# Side-chain replacements in an antibody Fv against a phosphotransferase IIB subunit

The target is the lactose/cellobiose-specific IIB subunit of a Clostridium phosphotransferase system: MKIVLVCLNGMSTGDLVNKMNKISIEKNLDLDITGVGYTDIVKEIDGASVILLGPQVKHYIRKVREMAEPKEIPVQIIDHITYGMRNADKVIDLALNIAKK

The starting Fv has these sequences: VH: QVQLQESGAELMKPGASVKLSCKTSGYDISTAAMEWLKQRPGHGLEWVGEILPLFKLIKYNEKFKGRATFTADTSSNMAYMQLSSLTTEDSAIYYCARHTDEGFDDFIYWGQGTSVTVSS VL: DIVMTQSPSSLSVSAGEKVTLSCKSSQSLYHEDEETDVLAWYQQKPGQAPKLLIYGASTQASGVPDRFTGSGSGTDFTLTISSVQAEDLAVYYCQNAYLTPTTFGAGTKLELK

This is the structural model for those sequences.
């Protein structure tokens, strides 16, 4: 399952992605977690099961959903507290709950 | 700093087409949606639509669909709106605008406006 | 389309008075994911483009004086000017900044006595 995490630039997702990868291995979830900046989202959208927006890019949700709609990829915002705390367990739970299939 | 500079006033005849420009600076035009708005005296503001080159997204308000056309030249930081089949109801001030970084479709950056007058 | 209804259409007050402007939307502007009402207020002075005052119903835009406050939720919203200044002569618009197409009220014209 491919999870695309979106932030203002690709550098700010690295810690959260690392934590999510550790949990994916520990729980045997077989997750493909990719962090990108907003301007690179189109490079990673193919094959994505879910797109999660960090709070700094939340205002783009309508435009991201319109781009993702033809591919039937759900898009959701990660709440400010979950993102700020780098709460990887909650982010994975959100992704699994909304992802197609 | 973000700046939007619109083209000058236009005097048009009914049935003609007009092409308005919006020159941007202070950001990459390809990555932020450009919004277009119409303001007639005494009628407030109407959203014409938007263009976002990054997602190849162009969306028109249904009231203008088929008459409005948005384009952008990202190498020159220029956005354009063409409006065809003009009537006197198209006499208005037209704005280009850009949304906030922290909001949704609320607009913090505005051009100075372009007056279009369509007279019979 | 969401209809935005503003009242009053015009208002004449003395400097220093408190002013309350009403905006009503035909549908809820509440964004469940953000738990916020996506409503904006603008000030437009003669011959100028609109200036964003308030977004998210109650958040002041950068550089906006503290006397401008937004409140309300759902379908009923209020812009309050706590002590009107001479430079506040303008038309004030509310905007559905959530649902497409984005729509504006007809405006409230603020005049000083």
């Amino acid at each position: 399952m491919k999870i695309v995490l979106v932030c203002l630039n690709g550098m700010s997702t690295g810690d959260l992605v690392n934590k999510m990868n550790k949990i994916s291995i520990e729980k045997n979830l077989d997750l493909d977690i990719t962090g990108v900046g907003y301007t690179d989202i189109v490079k990673e959208i193919d094959g994505a099961s879910v797109i999660l927006l960090g709070p700094q890019v939340k205002h783009y949700i309508r435009k991201v959903r319109e781009m993702a709609e033809p591919k039937e990829i759900p898009v959701q915002i990660i709440d400010h507290i979950t993102y700020g705390m780098r709460n990887a367990d909650k982010v994975i739970d959100l992704a699994l709950n909304i992802a197609k299939k | 700093q973000v700046q939007l500079q619109e083209s000058g006033a236009e005097l048009m005849k009914p049935g003609a087409s007009v092409k308005l420009s919006c020159k941007t600076s202070g950001y990459d035009i390809s990555t932020a949606a450009m919004e277009w708005l119409k303001q007639r005296p005494g009628h407030g503001l109407e959203w014409v639509g938007e263009i976002l080159p990054l997602f190849k997204l162009i969306k028109y308000n249904e009231k203008f669909k088929g008459r409005a056309t948005f384009t952008a030249d990202t190498s020159s930081n220029m956005a354009y709106m063409q409006l065809s089949s003009l009537t006197t109801e198209d006499s208005a001030i037209y704005y280009c605008a850009r949304h906030t970084d922290e909001g949704f479709d609320d607009f913090i950056y505005w051009g100075q406006g372009t007056s279009v007058t369509v007279s019979s | 389309d969401i209809v935005m209804t503003q009242s009053p259409s015009s208002l004449s007050v003395s400097a220093g008075e408190k002013v309350t402007l009403s905006c009503k939307s035909s549908q809820s502007l509440y964004h469940e994911d953000e738990e916020t009402d996506v409503l904006a207020w603008y000030q437009q002075k003669p011959g100028q483009a609109p200036k964003l005052l308030i977004y998210g119903a109650s958040t002041q835009a950068s550089g906006v004086p503290d006397r401008f406050t937004g409140s309300g939720s759902g379908t009923d919203f209020t812009l309050t000017i706590s002590s009107v200044q001479a430079e506040d002569l303008a038309v004030y618009y509310c905007q559905n900044a959530y649902l497409t197409p984005t729509t504006f009220g007809a405006g409230t014209k603020l005049e000083l006595k």

The site centers on the target's helical stretch from Lys58 to Met67, flanked by Tyr38, Thr39, Ile41, Val42, Gln76 and Ile77. Numbering is sequential along each chain, and binder residues are marked VH or VL. Nothing here is measured: all structures and effects on binding are model predictions. Each step is compared with the parent, the best design so far.

## Step 1: VL Thr36Glu

With VL Thr36Glu, the predicted effect is positive. This CDR-L1 threonine has no stable target contact, whereas glutamate forms a salt bridge with target Lys58. The added charge pairing probably explains the gain, and the variant becomes the parent.

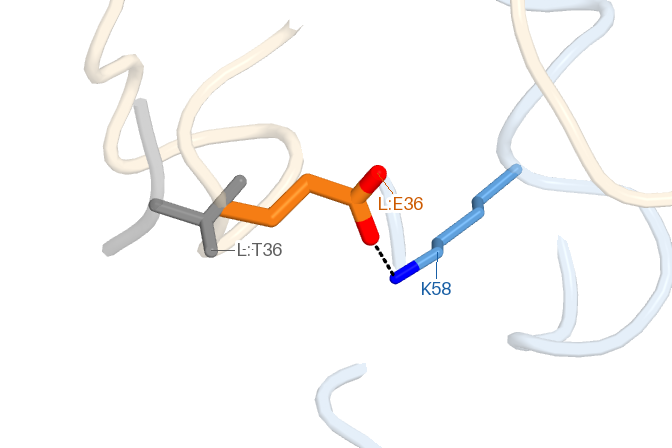
VL Thr36Glu beside target Lys58, with the old side chain gray, the new one orange and target residues blue. These views use one predicted model apiece and draw its polar contacts as dashes; the discussion ignores those that don't recur across predictions.

## Step 2: VH His99Gln, VH Asp101Glu, VL Asp33Glu

The modelled interface improves with VH His99Gln, VH Asp101Glu and VL Asp33Glu, and all are carried forward. In CDR-H3, histidine only grazes the target, while VH Gln99 hydrogen-bonds to target Lys63 and the His59 backbone. The lengthened acids preserve existing interactions: VH Glu101 a backbone hydrogen bond with target His59, and VL Glu33 a salt bridge with target Arg65. Glutamine is a plausible contributor, though its effect is not isolated.

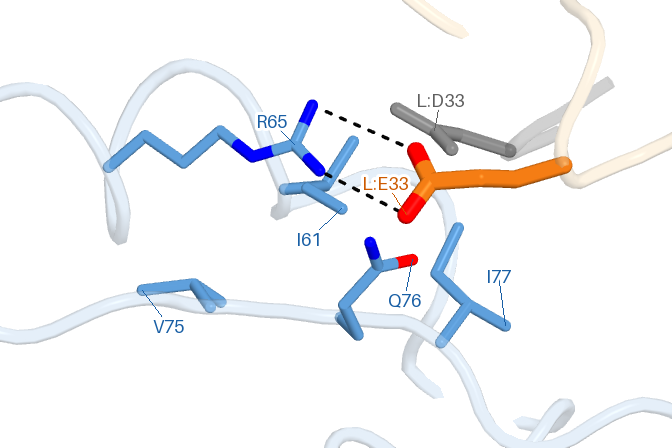
VL Asp33Glu with target Ile61, Arg65, Val75, Gln76 and Ile77.

## Step 3: VH Glu101Asp, Glu102Asp, Phe104Arg

VH Glu101Asp, Glu102Asp and Phe104Arg give a new parent that is more likely to bind, by the model. VH Phe104 rests against target His59 and Ile61; arginine stays against His59 and adds a hydrogen bond to it, while VL Glu34 gains contact with both residues. The backbone hydrogen bond of VH 101 moves to target Tyr60, and VH 102 remains marginal. A richer polar network around the histidine may be responsible.

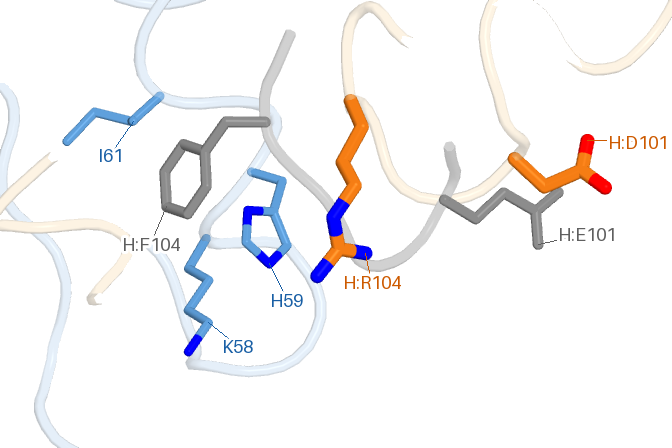
VH Phe104Arg and Glu101Asp with target Lys58, His59 and Ile61.

## Step 4: VL Glu32Ser

VL Glu32Ser leaves the modelled interface essentially unchanged, so the parent stands. Neither side chain engages the target consistently, which suggests that this CDR-L1 charge is dispensable.

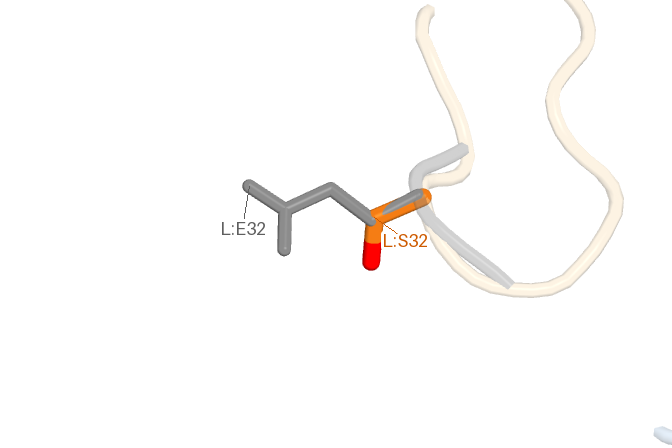
VL Glu32Ser, with no target residue close enough to draw.

## Step 5: VH Ala32Ile, VH Phe55Leu, VL Val38Leu

For VH Ala32Ile, VH Phe55Leu and VL Val38Leu, the predicted effect is positive, and all are retained. In CDR-H2, the smaller VH Leu55 keeps target Tyr38, Lys63 and Met67 but gives up Ile41, Val42 and Val64. VH 32 stays off the target, and VL 38 still only brushes target Arg62. Any benefit may be indirect, since VH Gly103 gains a backbone hydrogen bond with target Lys63 and VL His31 settles against Arg62.

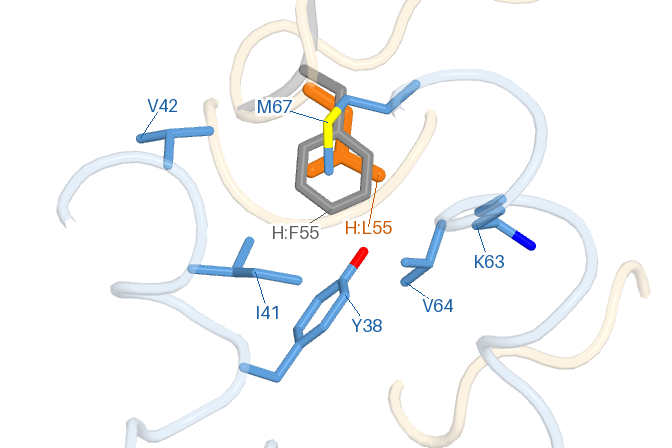
VH Phe55Leu with target Tyr38, Ile41, Val42, Lys63, Val64 and Met67.

## Step 6: VH Thr31Ile, Asp102Glu, Asp105Tyr

The modelled interface deteriorates sharply under VH Thr31Ile, Asp102Glu and Asp105Tyr, which are discarded. VH Ile31 still meets target Thr39, and VH Glu102 gains a hydrogen bond to target Tyr38 and a salt bridge with Lys63. However, VH Tyr105 merely lies against Lys63, where aspartate paired with both Arg62 and Lys63. Losing that acid, along with hydrogen bonds elsewhere in CDR-H3, probably outweighs the gains.

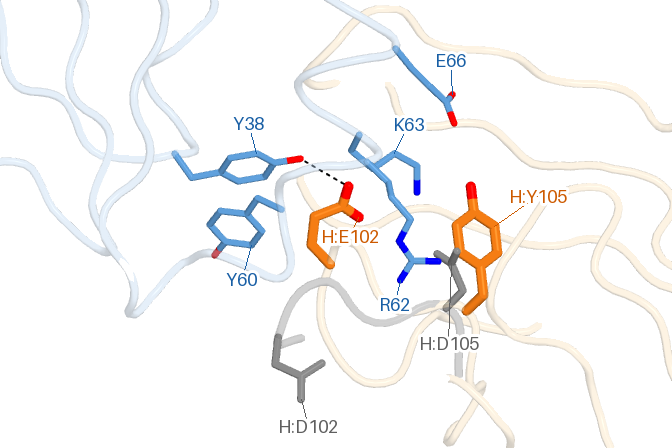
VH Asp102Glu and Asp105Tyr with target Tyr38, Tyr60, Arg62, Lys63 and Glu66, the old binder laid onto the new pose.

## Step 7: VH Asp106Asn, Phe107Ile

VH Asp106Asn and Phe107Ile make binding more likely, by the model, and enter the parent. Neither CDR-H3 position has a lasting target contact before or after. VL Leu38 now lies against target Arg62, but the contacts otherwise leave the gain unexplained.

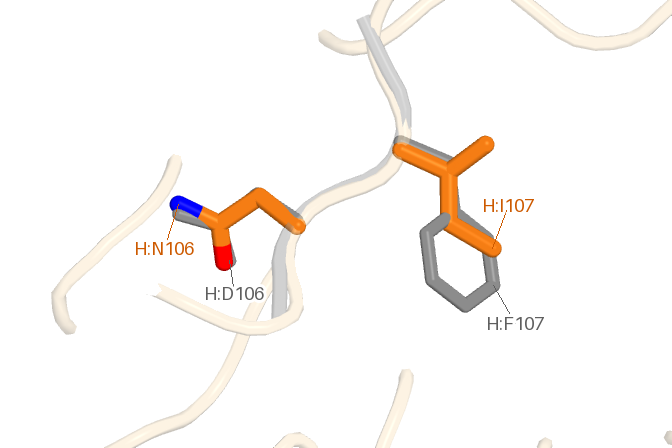
VH Asp106Asn and Phe107Ile, with no target residue near enough to show.

## Step 8: VH Gly103Val, VL Glu35Gly, VL Tyr98Phe

VH Gly103Val, VL Glu35Gly and VL Tyr98Phe have a strongly negative predicted effect and are dropped. The variant cannot be placed reliably on the target, so its contacts are unknown. In the parent, VH Gly103 bonds through the backbone to target Lys63, VL Glu35 pairs with target Lys58, and VL Tyr98 skims target Arg62. Crowding by valine or loss of the acid could each contribute.

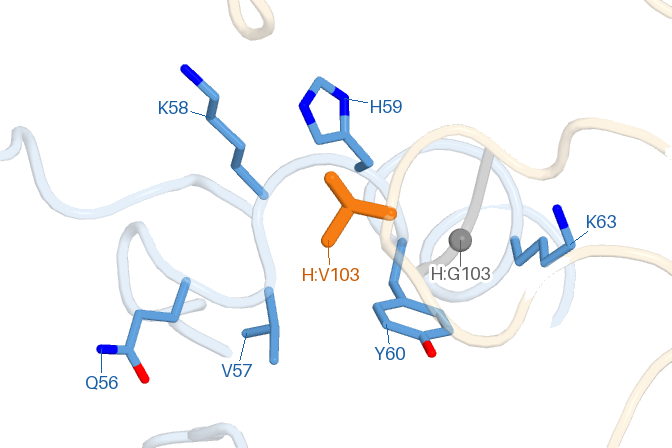
VH Gly103Val with target Gln56, Val57, Lys58, His59, Tyr60 and Lys63, the variant laid onto the parent's pose.

## Step 9: VH Leu54Gly, VL Glu33Asn

With VH Leu54Gly and VL Glu33Asn, the design is far less likely to bind, by the model, and the parent is kept. Glycine lacks the side chain that covered target Tyr38 and Thr39, and neutral asparagine cannot sustain the salt bridge with target Arg65. Either loss could account for the decline.

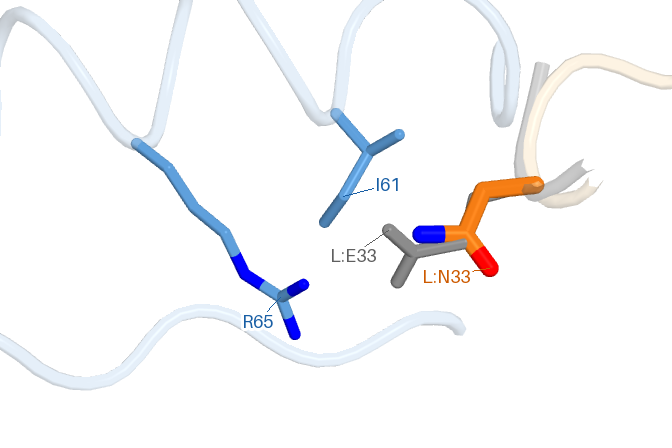
VL Glu33Asn with target Ile61 and Arg65, the old binder laid onto the new pose.

## Step 10: VH Gly103Leu, Asp105Glu

The predicted effect of VH Gly103Leu and Asp105Glu is negative, and neither is adopted. Leucine contacts target Tyr38, Tyr60 and Lys63 but forfeits glycine's backbone hydrogen bond. Glutamate keeps the salt bridge with Lys63 and loses the one with Arg62. Loop geometry may matter more here than added hydrophobic surface.

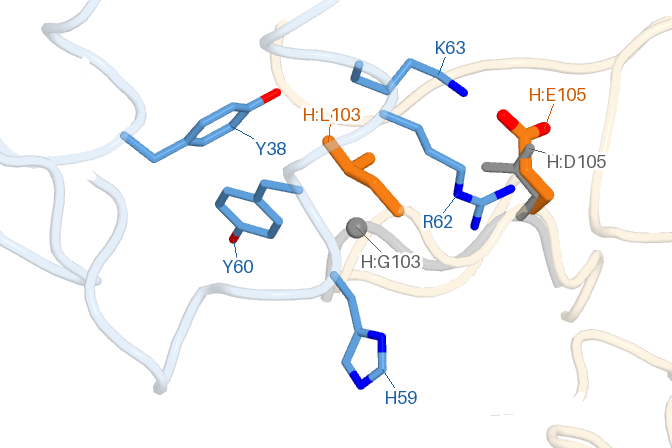
VH Gly103Leu and Asp105Glu with target Tyr38, His59, Tyr60, Arg62 and Lys63.

## Step 11: VH Leu52Phe, VH Leu54Gly, VL Leu38Val

After VH Leu52Phe, VH Leu54Gly and VL Leu38Val, the modelled interface deteriorates, so the parent remains. VH Phe52 meets target Lys63 as leucine does, but VH Gly54 again abandons target Tyr38 and Thr39, and VL Val38 scarcely reaches target Arg62. Neighboring VH Leu55 also loses Tyr38 and Lys63, suggesting that the CDR-H2 leucines work as a cluster.

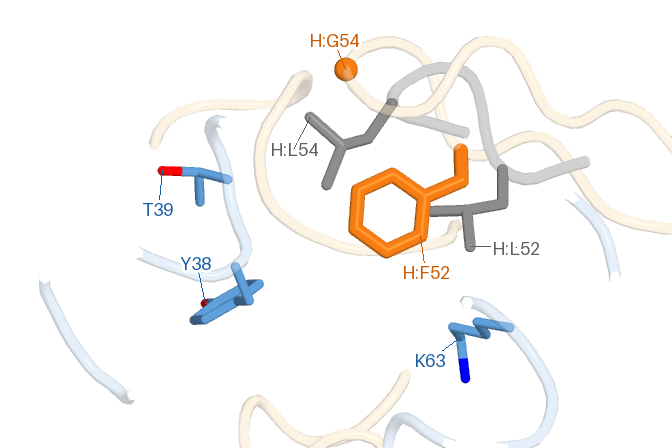
VH Leu54Gly and Leu52Phe with target Tyr38, Thr39 and Lys63.

## Step 12: VH Leu55Phe, VL Glu33Asp, VL Ala97Leu

Together, VH Leu55Phe, VL Glu33Asp and VL Ala97Leu have a neutral predicted effect and are not retained. Phenylalanine recovers target Ile41, Val42 and Val64, aspartate preserves the salt bridge with target Arg65, and VL Leu97 loses alanine's backbone hydrogen bond with target Arg62. VH 55 and VL 33 appear to tolerate conservative exchanges, although gains and losses may cancel.

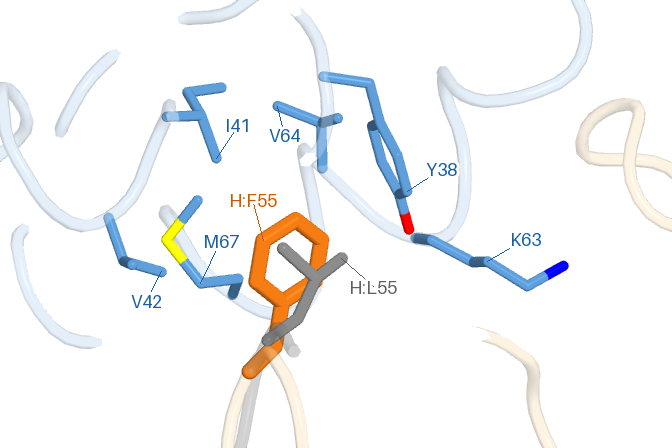
VH Leu55Phe with target Tyr38, Ile41, Val42, Lys63, Val64 and Met67.

## Step 13: VH Leu57Phe, Arg104Lys

VH Leu57Phe and Arg104Lys make binding much less likely, by the model, and are set aside. Phenylalanine extends its contact from target Glu66 to Lys63 and Met67, perhaps displacing VH Leu55, which loses target Tyr38 and Lys63. Lysine keeps arginine's charge but neither its hydrogen bond nor its packing with target His59, so the flat guanidinium group may matter.

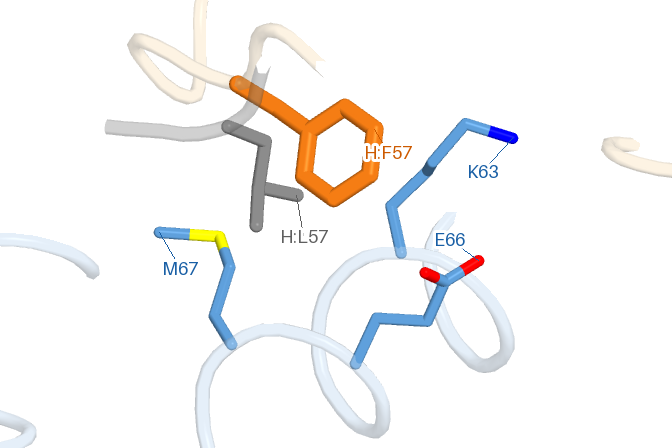
VH Leu57Phe with target Lys63, Glu66 and Met67.

## Step 14: VH Gly103Thr, VH Asp105Pro, VL Tyr98Val

With VH Gly103Thr, VH Asp105Pro and VL Tyr98Val, the modelled interface deteriorates severely, and the variant is dropped. Threonine trades the backbone hydrogen bond with target Lys63 for contact with His59. Proline touches target Arg62 but can form no salt bridges, and VH Lys59 separates from target Glu66. A new backbone hydrogen bond between VL Val98 and Arg62 apparently cannot compensate.

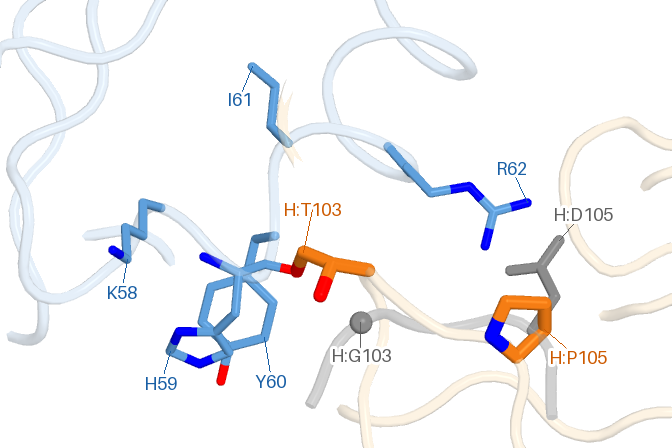
VH Gly103Thr and Asp105Pro with target Lys58, His59, Tyr60, Ile61 and Arg62, the old binder laid onto the new pose.

## Step 15: VH Leu52Glu, VH Asp102Leu, VL Glu33Asn

The predicted effect of VH Leu52Glu, VH Asp102Leu and VL Glu33Asn is strongly negative, leaving the parent in place. VH Glu52 loses leucine's close contact with target Lys63 without gaining a salt bridge, and VH 102 stays peripheral. VL Asn33 exchanges the salt bridge with target Arg65 for a hydrogen bond to Gln76. Both variants carrying this asparagine fare poorly, which implicates the missing charge without isolating it.

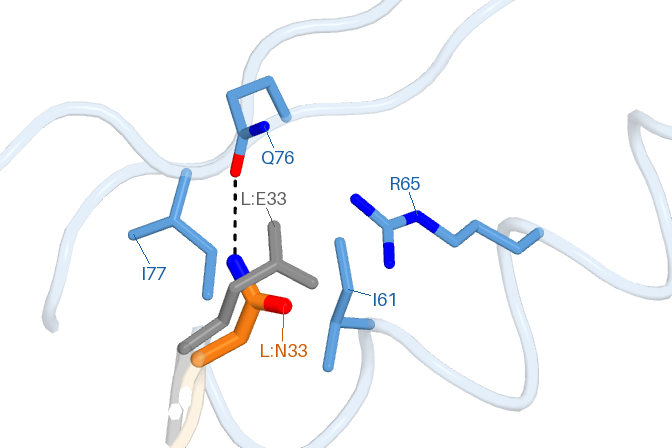
VL Glu33Asn with target Ile61, Arg65, Gln76 and Ile77.

## The final design and what the target favors

The best design comes from step 7 and combines steps 1, 2, 3, 5 and 7: VH: QVQLQESGAELMKPGASVKLSCKTSGYDISTIAMEWLKQRPGHGLEWVGEILPLLKLIKYNEKFKGRATFTADTSSNMAYMQLSSLTTEDSAIYYCARQTDDGRDNIIYWGQGTSVTVSS VL: DIVMTQSPSSLSVSAGEKVTLSCKSSQSLYHEEEEEDLLAWYQQKPGQAPKLLIYGASTQASGVPDRFTGSGSGTDFTLTISSVQAEDLAVYYCQNAYLTPTTFGAGTKLELK

Its interface is predicted with confidence, and by the model it is far more likely to bind than the starting Fv.

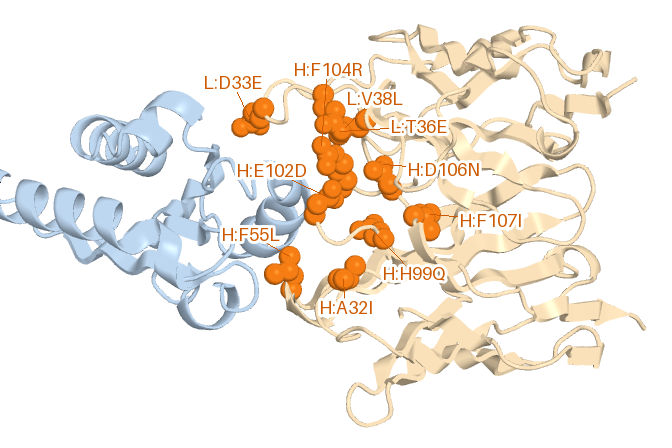
The final complex, with the target pale blue, the binder pale orange and side chains that differ from the start as orange spheres.

The predictions favor acids facing the target's basic residues: VH Asp105 at Arg62 and Lys63, VL Glu34 at Arg62, VL Glu35 at Lys58, and either acid at VL 33 for Arg65. VL Glu36 is also favored, although it ends up against target His59. VH Lys59 supplies the opposite charge for target Glu66.

In CDR-H3, the favored combination is VH Gln99 and Gly103 hydrogen-bonded to target Lys63, Asp101 to Tyr60, and Arg104 to His59. In CDR-H2, leucines at VH 52, 54, 55 and 57 cover target Tyr38, Thr39, Lys63, Glu66 and Met67, with phenylalanine apparently acceptable at VH 55.

The predictions disfavor removing the acid at VL 33 or VH 105, enlarging VH Gly103, truncating VH Leu54, and trading polar anchors for extra bulk. These cautions rest on combined replacements, so each position's share remains an inference.